Interviewer: How does the starting minibinder sit on its target, peptidyl-prolyl cis-trans isomerase C from Escherichia coli?

The target: AKTAAALHILVKEEKLALDLLEQIKNGADFGKLAKKHSICPSGKRGGDLGEFRQGQMVPAFDKVVFSCPVLEPTGPLHTQFGYHIIKVLYRN

The starting design: SSKISEELVKEVIRGLIKYFPLFSADIVYLIEKYNLSKEDVKELLELVREYLEEHKEEDEKLKERAEKYEQYEEDILDYVEEKEEEKEEEQ

Predicted complex (target, then binder):
């Protein structure tokens, strides 16, 4: 089964998510922005989600994580939790 | 009296299965939804751990996720500690 590792930022407001995404695209450090802005507890570790297998996430996330360009920030994806930015580090 | 019911523990378990590896985001959502204190969160996480130890050998999804539960628990406890510190600074 395919696996991936990713970094993640979760924020409550779409405008902040879009601003952070633009900053990351322009070279800002994903991990630093996660530590500063993410409301997900993983933010303290730079948003590191670790490694996971395909099929372990809700379908919308799973599809994005296993299809998006590696090392390019993707989002925002809206859920009941807020707005998500994801950066896949590698897939196996 | 405790806010931590059996139904809430089951809701958390469903979230561990459904939102892995975003489980900690689900916990933040539940903290807000049910207005859980730091002490409530500690109790909840312990009851979830007990559930996992009791049922992981009969459920492959739980067994796999239980292996990573300690990291989630650490992240969540750090989160609630920081939120409590922020409240103290705002006073």
């Amino acid at each position: 089964a395919k696996t991936a590792a990713a970094l993640h930022i979760l924020v409550k407001e779409e405008k902040l998510a879009l601003d952070l995404l633009e900053q990351i695209k322009n070279g800002a450090d994903f991990g630093k922005l996660a530590k500063k802005h993410s409301i997900c507890p993983s933010g303290k570790r730079g948003g590191d989600l670790g490694e996971f297998r395909q099929g372990q996430m809700v379908p919308a996330f799973d599809k994005v994580v296993f299809s998006c360009p590696v090392l390019e920030p993707t989002g925002p994806l809206h859920t009941q939790f807020g707005y998500h930015i994801i950066k896949v580090l590698y897939r196996n | 009296s405790s806010k931590i019911s059996e139904e809430l523990v089951k809701e958390v378990i469903r979230g561990l299965i459904k939102y892995f590896p975003l489980f900690s985001a689900d916990i933040v959502y539940l903290i807000e939804k049910y207005n859980l204190s730091k002490e409530d969160v500690k109790e909840l996480l312990e009851l979830v751990r007990e559930y996992l130890e009791e049922h992981k050998e009969e459920d492959e999804k739980l067994k796999e996720r239980a292996e990573k539960y300690e990291q989630y628990e650490e992240d969540i406890l750090d989160y609630v500690e920081e939120k409590e510190e922020e409240k103290e600074e705002e006073q």

Designer: All structures and binding outcomes here are computed predictions, not measurements. The binder's second helix sets Pro21 and Leu22 into a largely hydrophobic patch that includes target Leu49, Phe52, Met57 and Phe61. Binder Tyr19, Ala25, Asp26 and Tyr29 gather around target Phe81, while binder Ser24, Val28, Asp75 and Tyr79 cover target Pro41. Along the fourth helix, Glu64, Asp75 and Glu82 form salt bridges with target Arg53, Arg45 and Lys44, respectively.

Interviewer: The first trial is Phe20Gly/Ser24Glu/Val28Ala/Arg65Glu. What happens?

Designer: Predicted affinity is about the same, so the starting design stays. In the binder's loop, Gly20 replaces a ring's packing against target Gln56 with a hydrogen bond between backbones, and Glu65 also bonds to Gln56. Binder Glu24 and Ala28 both keep contact with target Pro41, and the glutamate pairs with target Arg45. However, binder Pro21 and Leu22 lose target Leu49, which may offset the polar gains.

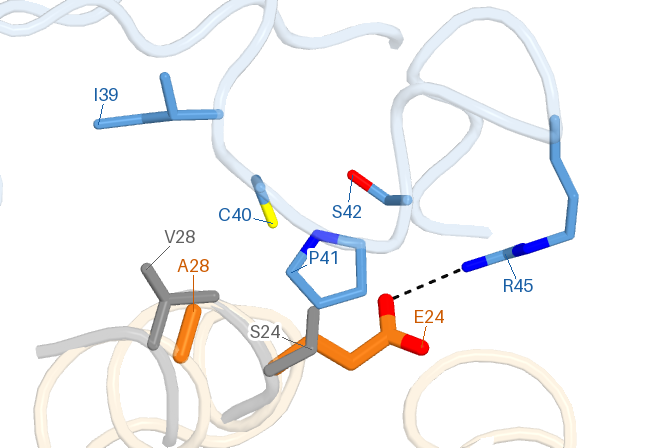
Ser24Glu and Val28Ala near target Pro41 and Arg45, with old side chains gray, new ones orange and target residues blue. Throughout, dashed lines are the polar contacts of just the one model drawn; a bond that most other predictions lack is treated as absent in the text.

Interviewer: What about Phe20Gly/Val28Ala/Ile31Met?

Designer: It comes out roughly level in the prediction and is not kept. Gly20 only grazes target Gln56, Ala28 still rests on target Pro41, and position 31 in the second helix has no lasting contact with either side chain. Binder Ala25 picks up target Cys40, while binder Glu64 loses its salt bridge to Arg53.

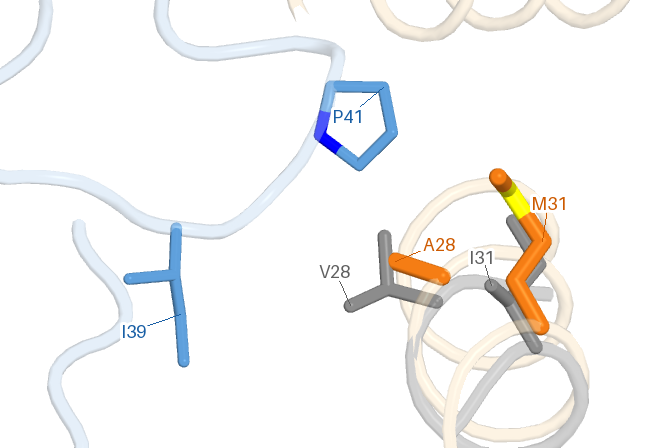
Val28Ala and Ile31Met with target Ile39 and Pro41.

Interviewer: And Tyr29Gln/Glu64Asp/Gln71Trp/Tyr79Phe?

Designer: That set is predicted to impair binding, so it is dropped. On the fourth helix, Trp71 spreads beyond target Arg45 to Asp48 and Gly50, and Phe79 stays on target Pro41. The shorter Asp64 holds target Arg53 but loses the hydrogen bond to Gln56, and Gln29 keeps target Phe81 but loses Gln80. No single swap can be blamed, but a wider footprint does not guarantee a better design.

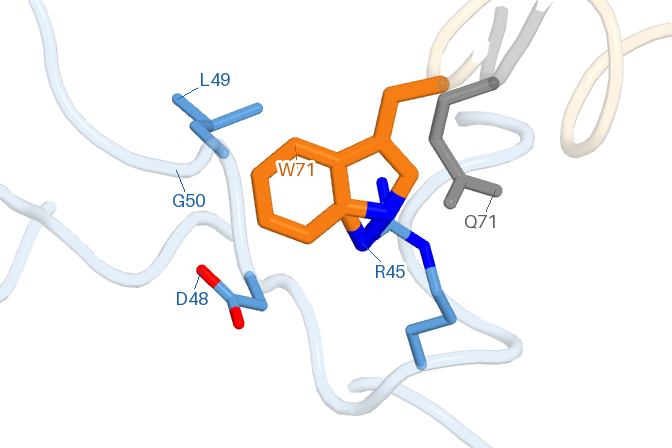
Gln71Trp beside target Arg45, Asp48 and Gly50.

Interviewer: How does Lys18Ile/Ile76Phe fare?

Designer: It comes out behind the starting design in the prediction. Lys18, in the first helix, lies against target Val58, which the shorter, branched isoleucine hardly reaches. In the fourth helix, Phe76 loses the isoleucine's faint touch on target Pro41. The salt bridge from binder Glu32 to target Lys12 also goes. These losses plausibly add up, and neither swap is kept.

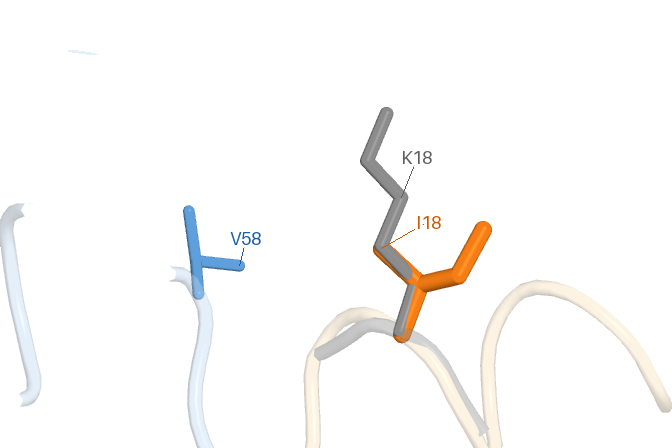
Lys18Ile next to target Val58.

Interviewer: What does Lys18Leu/Glu32Tyr/Asp75Leu do?

Designer: Predicted affinity is far lower, and the starting design remains. The binder cannot be placed reliably, so there are no new contacts to read. Glu32 and Asp75 normally pair with target Lys12 and Arg45, and uncharged replacements cannot make those salt bridges. That is a likely cause, though the swap at 18 may contribute.

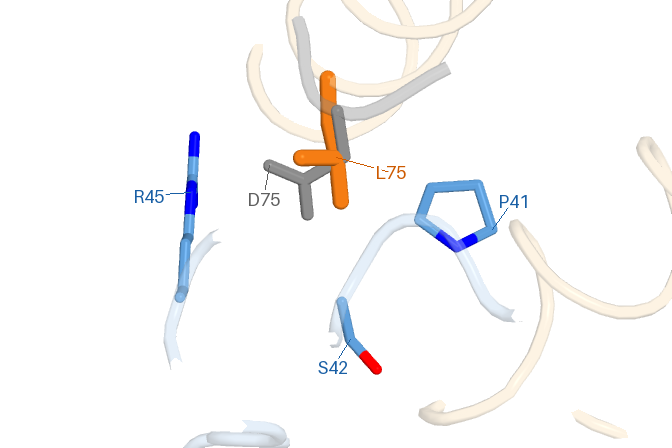
Asp75Leu with target Pro41, Ser42 and Arg45.

Interviewer: What comes of Phe20Gly/Ser24Glu/Tyr29Met?

Designer: This trial is predicted to improve binding and becomes the best design so far. Glu24 keeps serine's contact with target Pro41 and adds a hydrogen bond to the Ser42 backbone, a natural role for a carboxylate. Flexible, nonpolar Met29 lies against target Phe81 but gives up Gln80, and Gly20 only brushes target Gln56. Binder Leu22 trades target His8 for Phe81 and His84. The first trial shares two of these swaps without a gain, so the combination seems to matter.

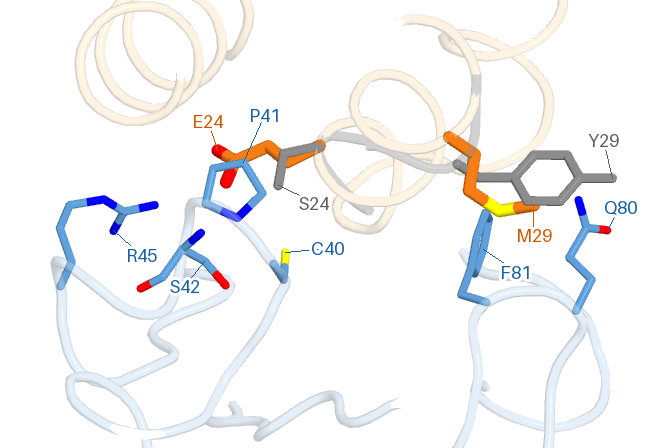
Ser24Glu and Tyr29Met among target Pro41, Ser42, Gln80 and Phe81.

Interviewer: On that design, what does Arg65Gln/Glu67Lys give?

Designer: Higher predicted affinity, so both fourth-helix swaps carry forward. The contacts do not explain it. Gln65 loses arginine's hydrogen bond to the backbone of target Gln56, binder Glu64 loses its own bond to that residue, and position 67 has no stable contact before or after.

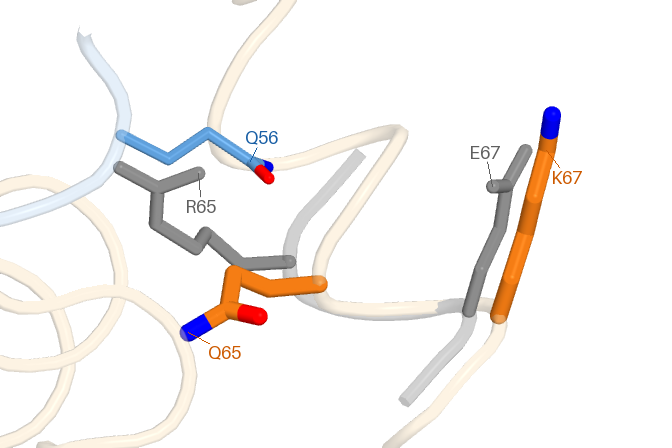
Arg65Gln and Glu67Lys with target Gln56.

Interviewer: And Val12Ala/Tyr19Asn/Asp26His/Tyr34His?

Designer: It comes out slightly ahead in the prediction and is now the best design so far. Asn19, in the first helix, keeps target Phe81 but gives up tyrosine's contacts with Val58 and Gln80. His26 touches Phe81 as the aspartate does, and positions 12 and 34 stay off the interface. Binder Glu24 gains a salt bridge to target Arg45, and binder Glu64 settles against target Arg53. Those indirect gains might account for the small advantage.

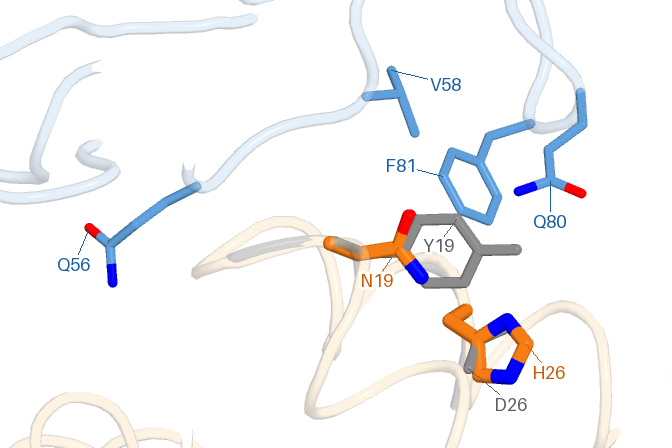
Tyr19Asn and Asp26His near target Val58, Gln80 and Phe81.

Interviewer: What is the effect of Ser2Leu/Lys10Gln?

Designer: Predicted binding is essentially unchanged, and the swaps are left out. Neither position 2, in the opening loop, nor position 10, in the first helix, engages the target in either version, which fits the result.

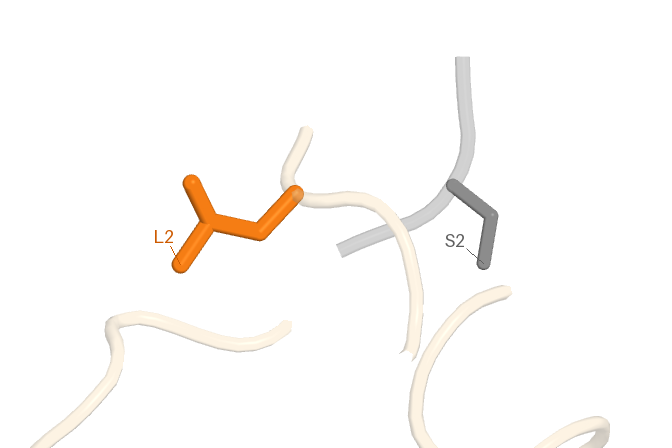
Ser2Leu, with the old binder laid onto the new pose and no target residue near enough to draw.

Interviewer: How about Glu46Arg/Lys68Arg?

Designer: The prediction is about even, so the best design so far stands. Position 46, in the third helix, stays clear of the target. Arg68 preserves lysine's hydrogen bond to the backbone of target Glu51 and adds one to Gln56. Either long, basic donor appears to serve here.

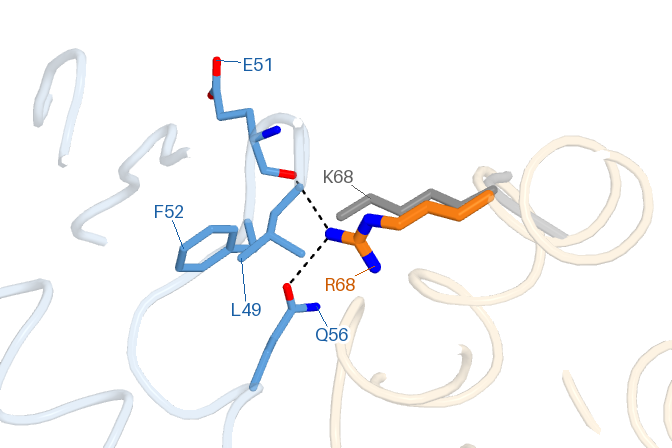
Lys68Arg beside target Glu51, Phe52 and Gln56.

Interviewer: Where does Glu24Phe/Ala25Met/Met29Leu land?

Designer: Far behind in the prediction, and it is discarded. Phe24 lies across target Cys40, Pro41, Ser42 and Leu49, but cannot make glutamate's hydrogen bond or salt bridge. Met25 extends beyond target Phe81 to Leu10, Ile39 and Cys40, while Leu29 stays on Phe81. Meanwhile binder Leu22 loses target Phe81 and His84. My inference is that the added bulk shifts the second helix, and that extra hydrophobic contact does not repay the lost polar bonds.

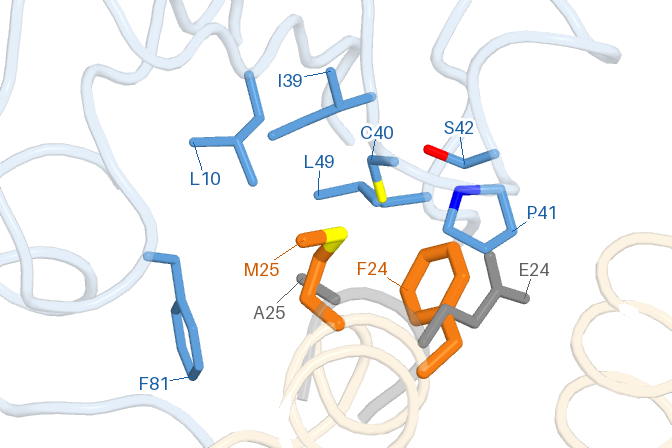
Glu24Phe and Ala25Met among target Leu10, Cys40, Pro41 and Phe81.

Interviewer: What happens with Asn19Ile/Glu24Trp/Asp78Gln?

Designer: It is predicted to impair binding severely and is not kept. No trustworthy bound arrangement emerges. In the best design so far, Asn19 touches target Phe81, Glu24 bonds to target Ser42 and Arg45, and Asp78, in the fourth helix, pairs with target Lys44. Removing both acids while adding a bulky ring may spoil the fit to this basic stretch, though the effects cannot be separated.

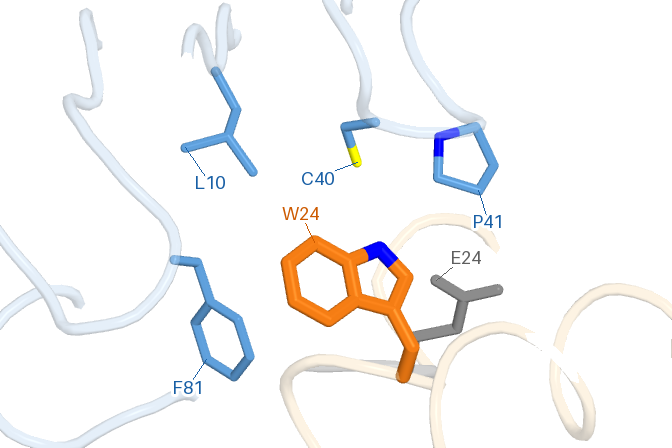
Glu24Trp near target Leu10, Cys40, Pro41 and Phe81, with the old binder laid onto the new pose.

Interviewer: And Lys61Gln/Asp75Glu?

Designer: Predicted affinity is lower, so neither fourth-helix swap stays. Where Lys61 only skims target Gly55, glutamine hydrogen-bonds to that backbone and to Gln56. Glu75 retains the salt bridge with target Arg45 but leaves Pro41. The shorter aspartate may be better sized to meet both, although this trial does not isolate it.

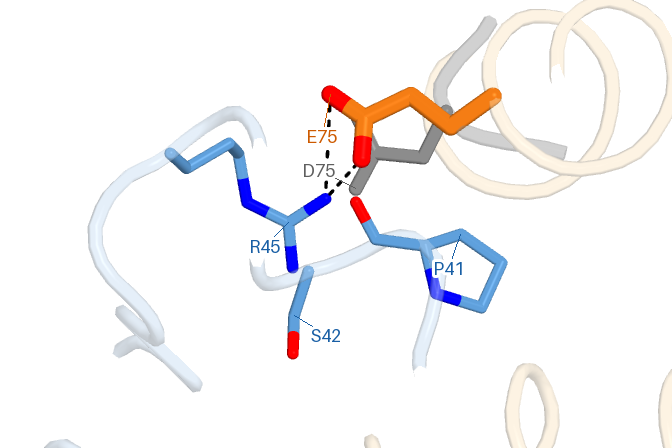
Asp75Glu beside target Pro41, Ser42 and Arg45.

Interviewer: What does Asn19Tyr/Val28Ala/Met29Tyr bring?

Designer: No real change in predicted affinity, and it is not adopted. Tyr19 recovers target Val58 and Gln80, and Ala28 still meets target Pro41. But Tyr29 loses methionine's hold on target Phe81, and binder Glu24 loses its salt bridge to Arg45. The gains and losses may cancel, and neither Asn19 nor Met29 looks indispensable.

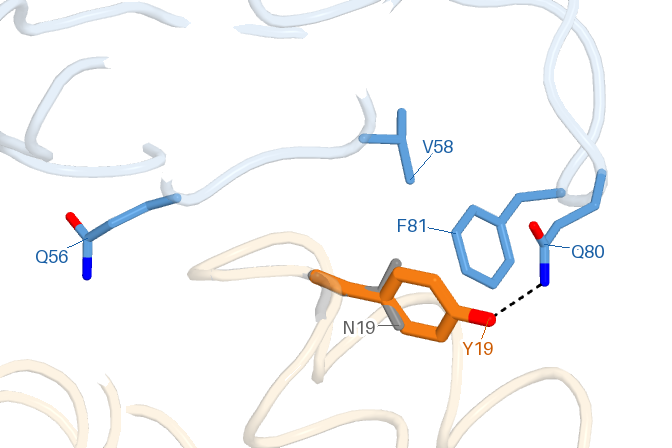
Asn19Tyr with target Val58, Gln80 and Phe81.

Interviewer: Which design is best overall?

Designer: The one from the eighth trial, carrying Val12Ala/Tyr19Asn/Phe20Gly/Ser24Glu/Asp26His/Tyr29Met/Tyr34His/Arg65Gln/Glu67Lys. It comes out far ahead of the start in the prediction, with a confidently modelled interface.

Its sequence: SSKISEELVKEAIRGLIKNGPLFEAHIVMLIEKHNLSKEDVKELLELVREYLEEHKEEDEKLKEQAKKYEQYEEDILDYVEEKEEEKEEEQ

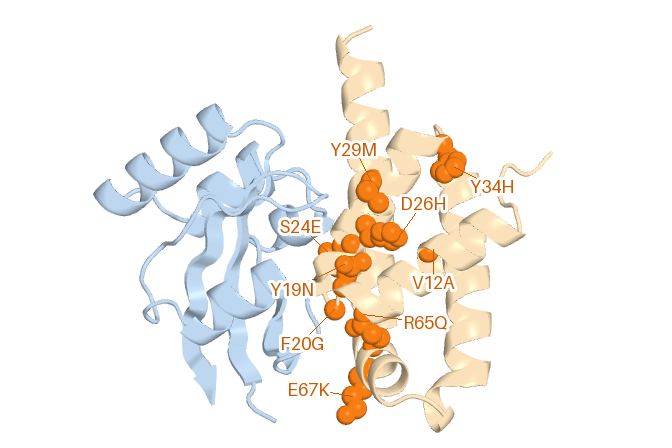
The whole final complex, with the target pale blue, the binder pale orange and side chains that differ from the start as orange spheres.

Interviewer: So what does this target want from a binder?

Designer: The predictions favor a compact hydrophobic center flanked by acids. Binder Pro21 and Leu22 fill the patch around target Met57, though no trial varies them. Small Ala25 and nonpolar Met29 meet target Phe81, alongside Asn19 and His26, while Val28 and Tyr79 cover target Pro41. Binder positions 19, 28 and 29 allow some variety, and either lysine or arginine at 68 reaches the backbone of target Glu51.

Around that center, the favored design puts Glu24 against target Ser42 and Arg45, Asp75 against Pro41 and Arg45, Asp78 and Glu82 against Lys44, Glu64 against Arg53, and Glu32 against Lys12. The predictions argue against trading the acids facing target Arg45 for large hydrophobic residues, since every severe setback includes such a swap, always alongside others. They also suggest caution about enlarging binder Ala25 or lengthening Asp75, and about accepting new contacts at the cost of well-matched existing ones.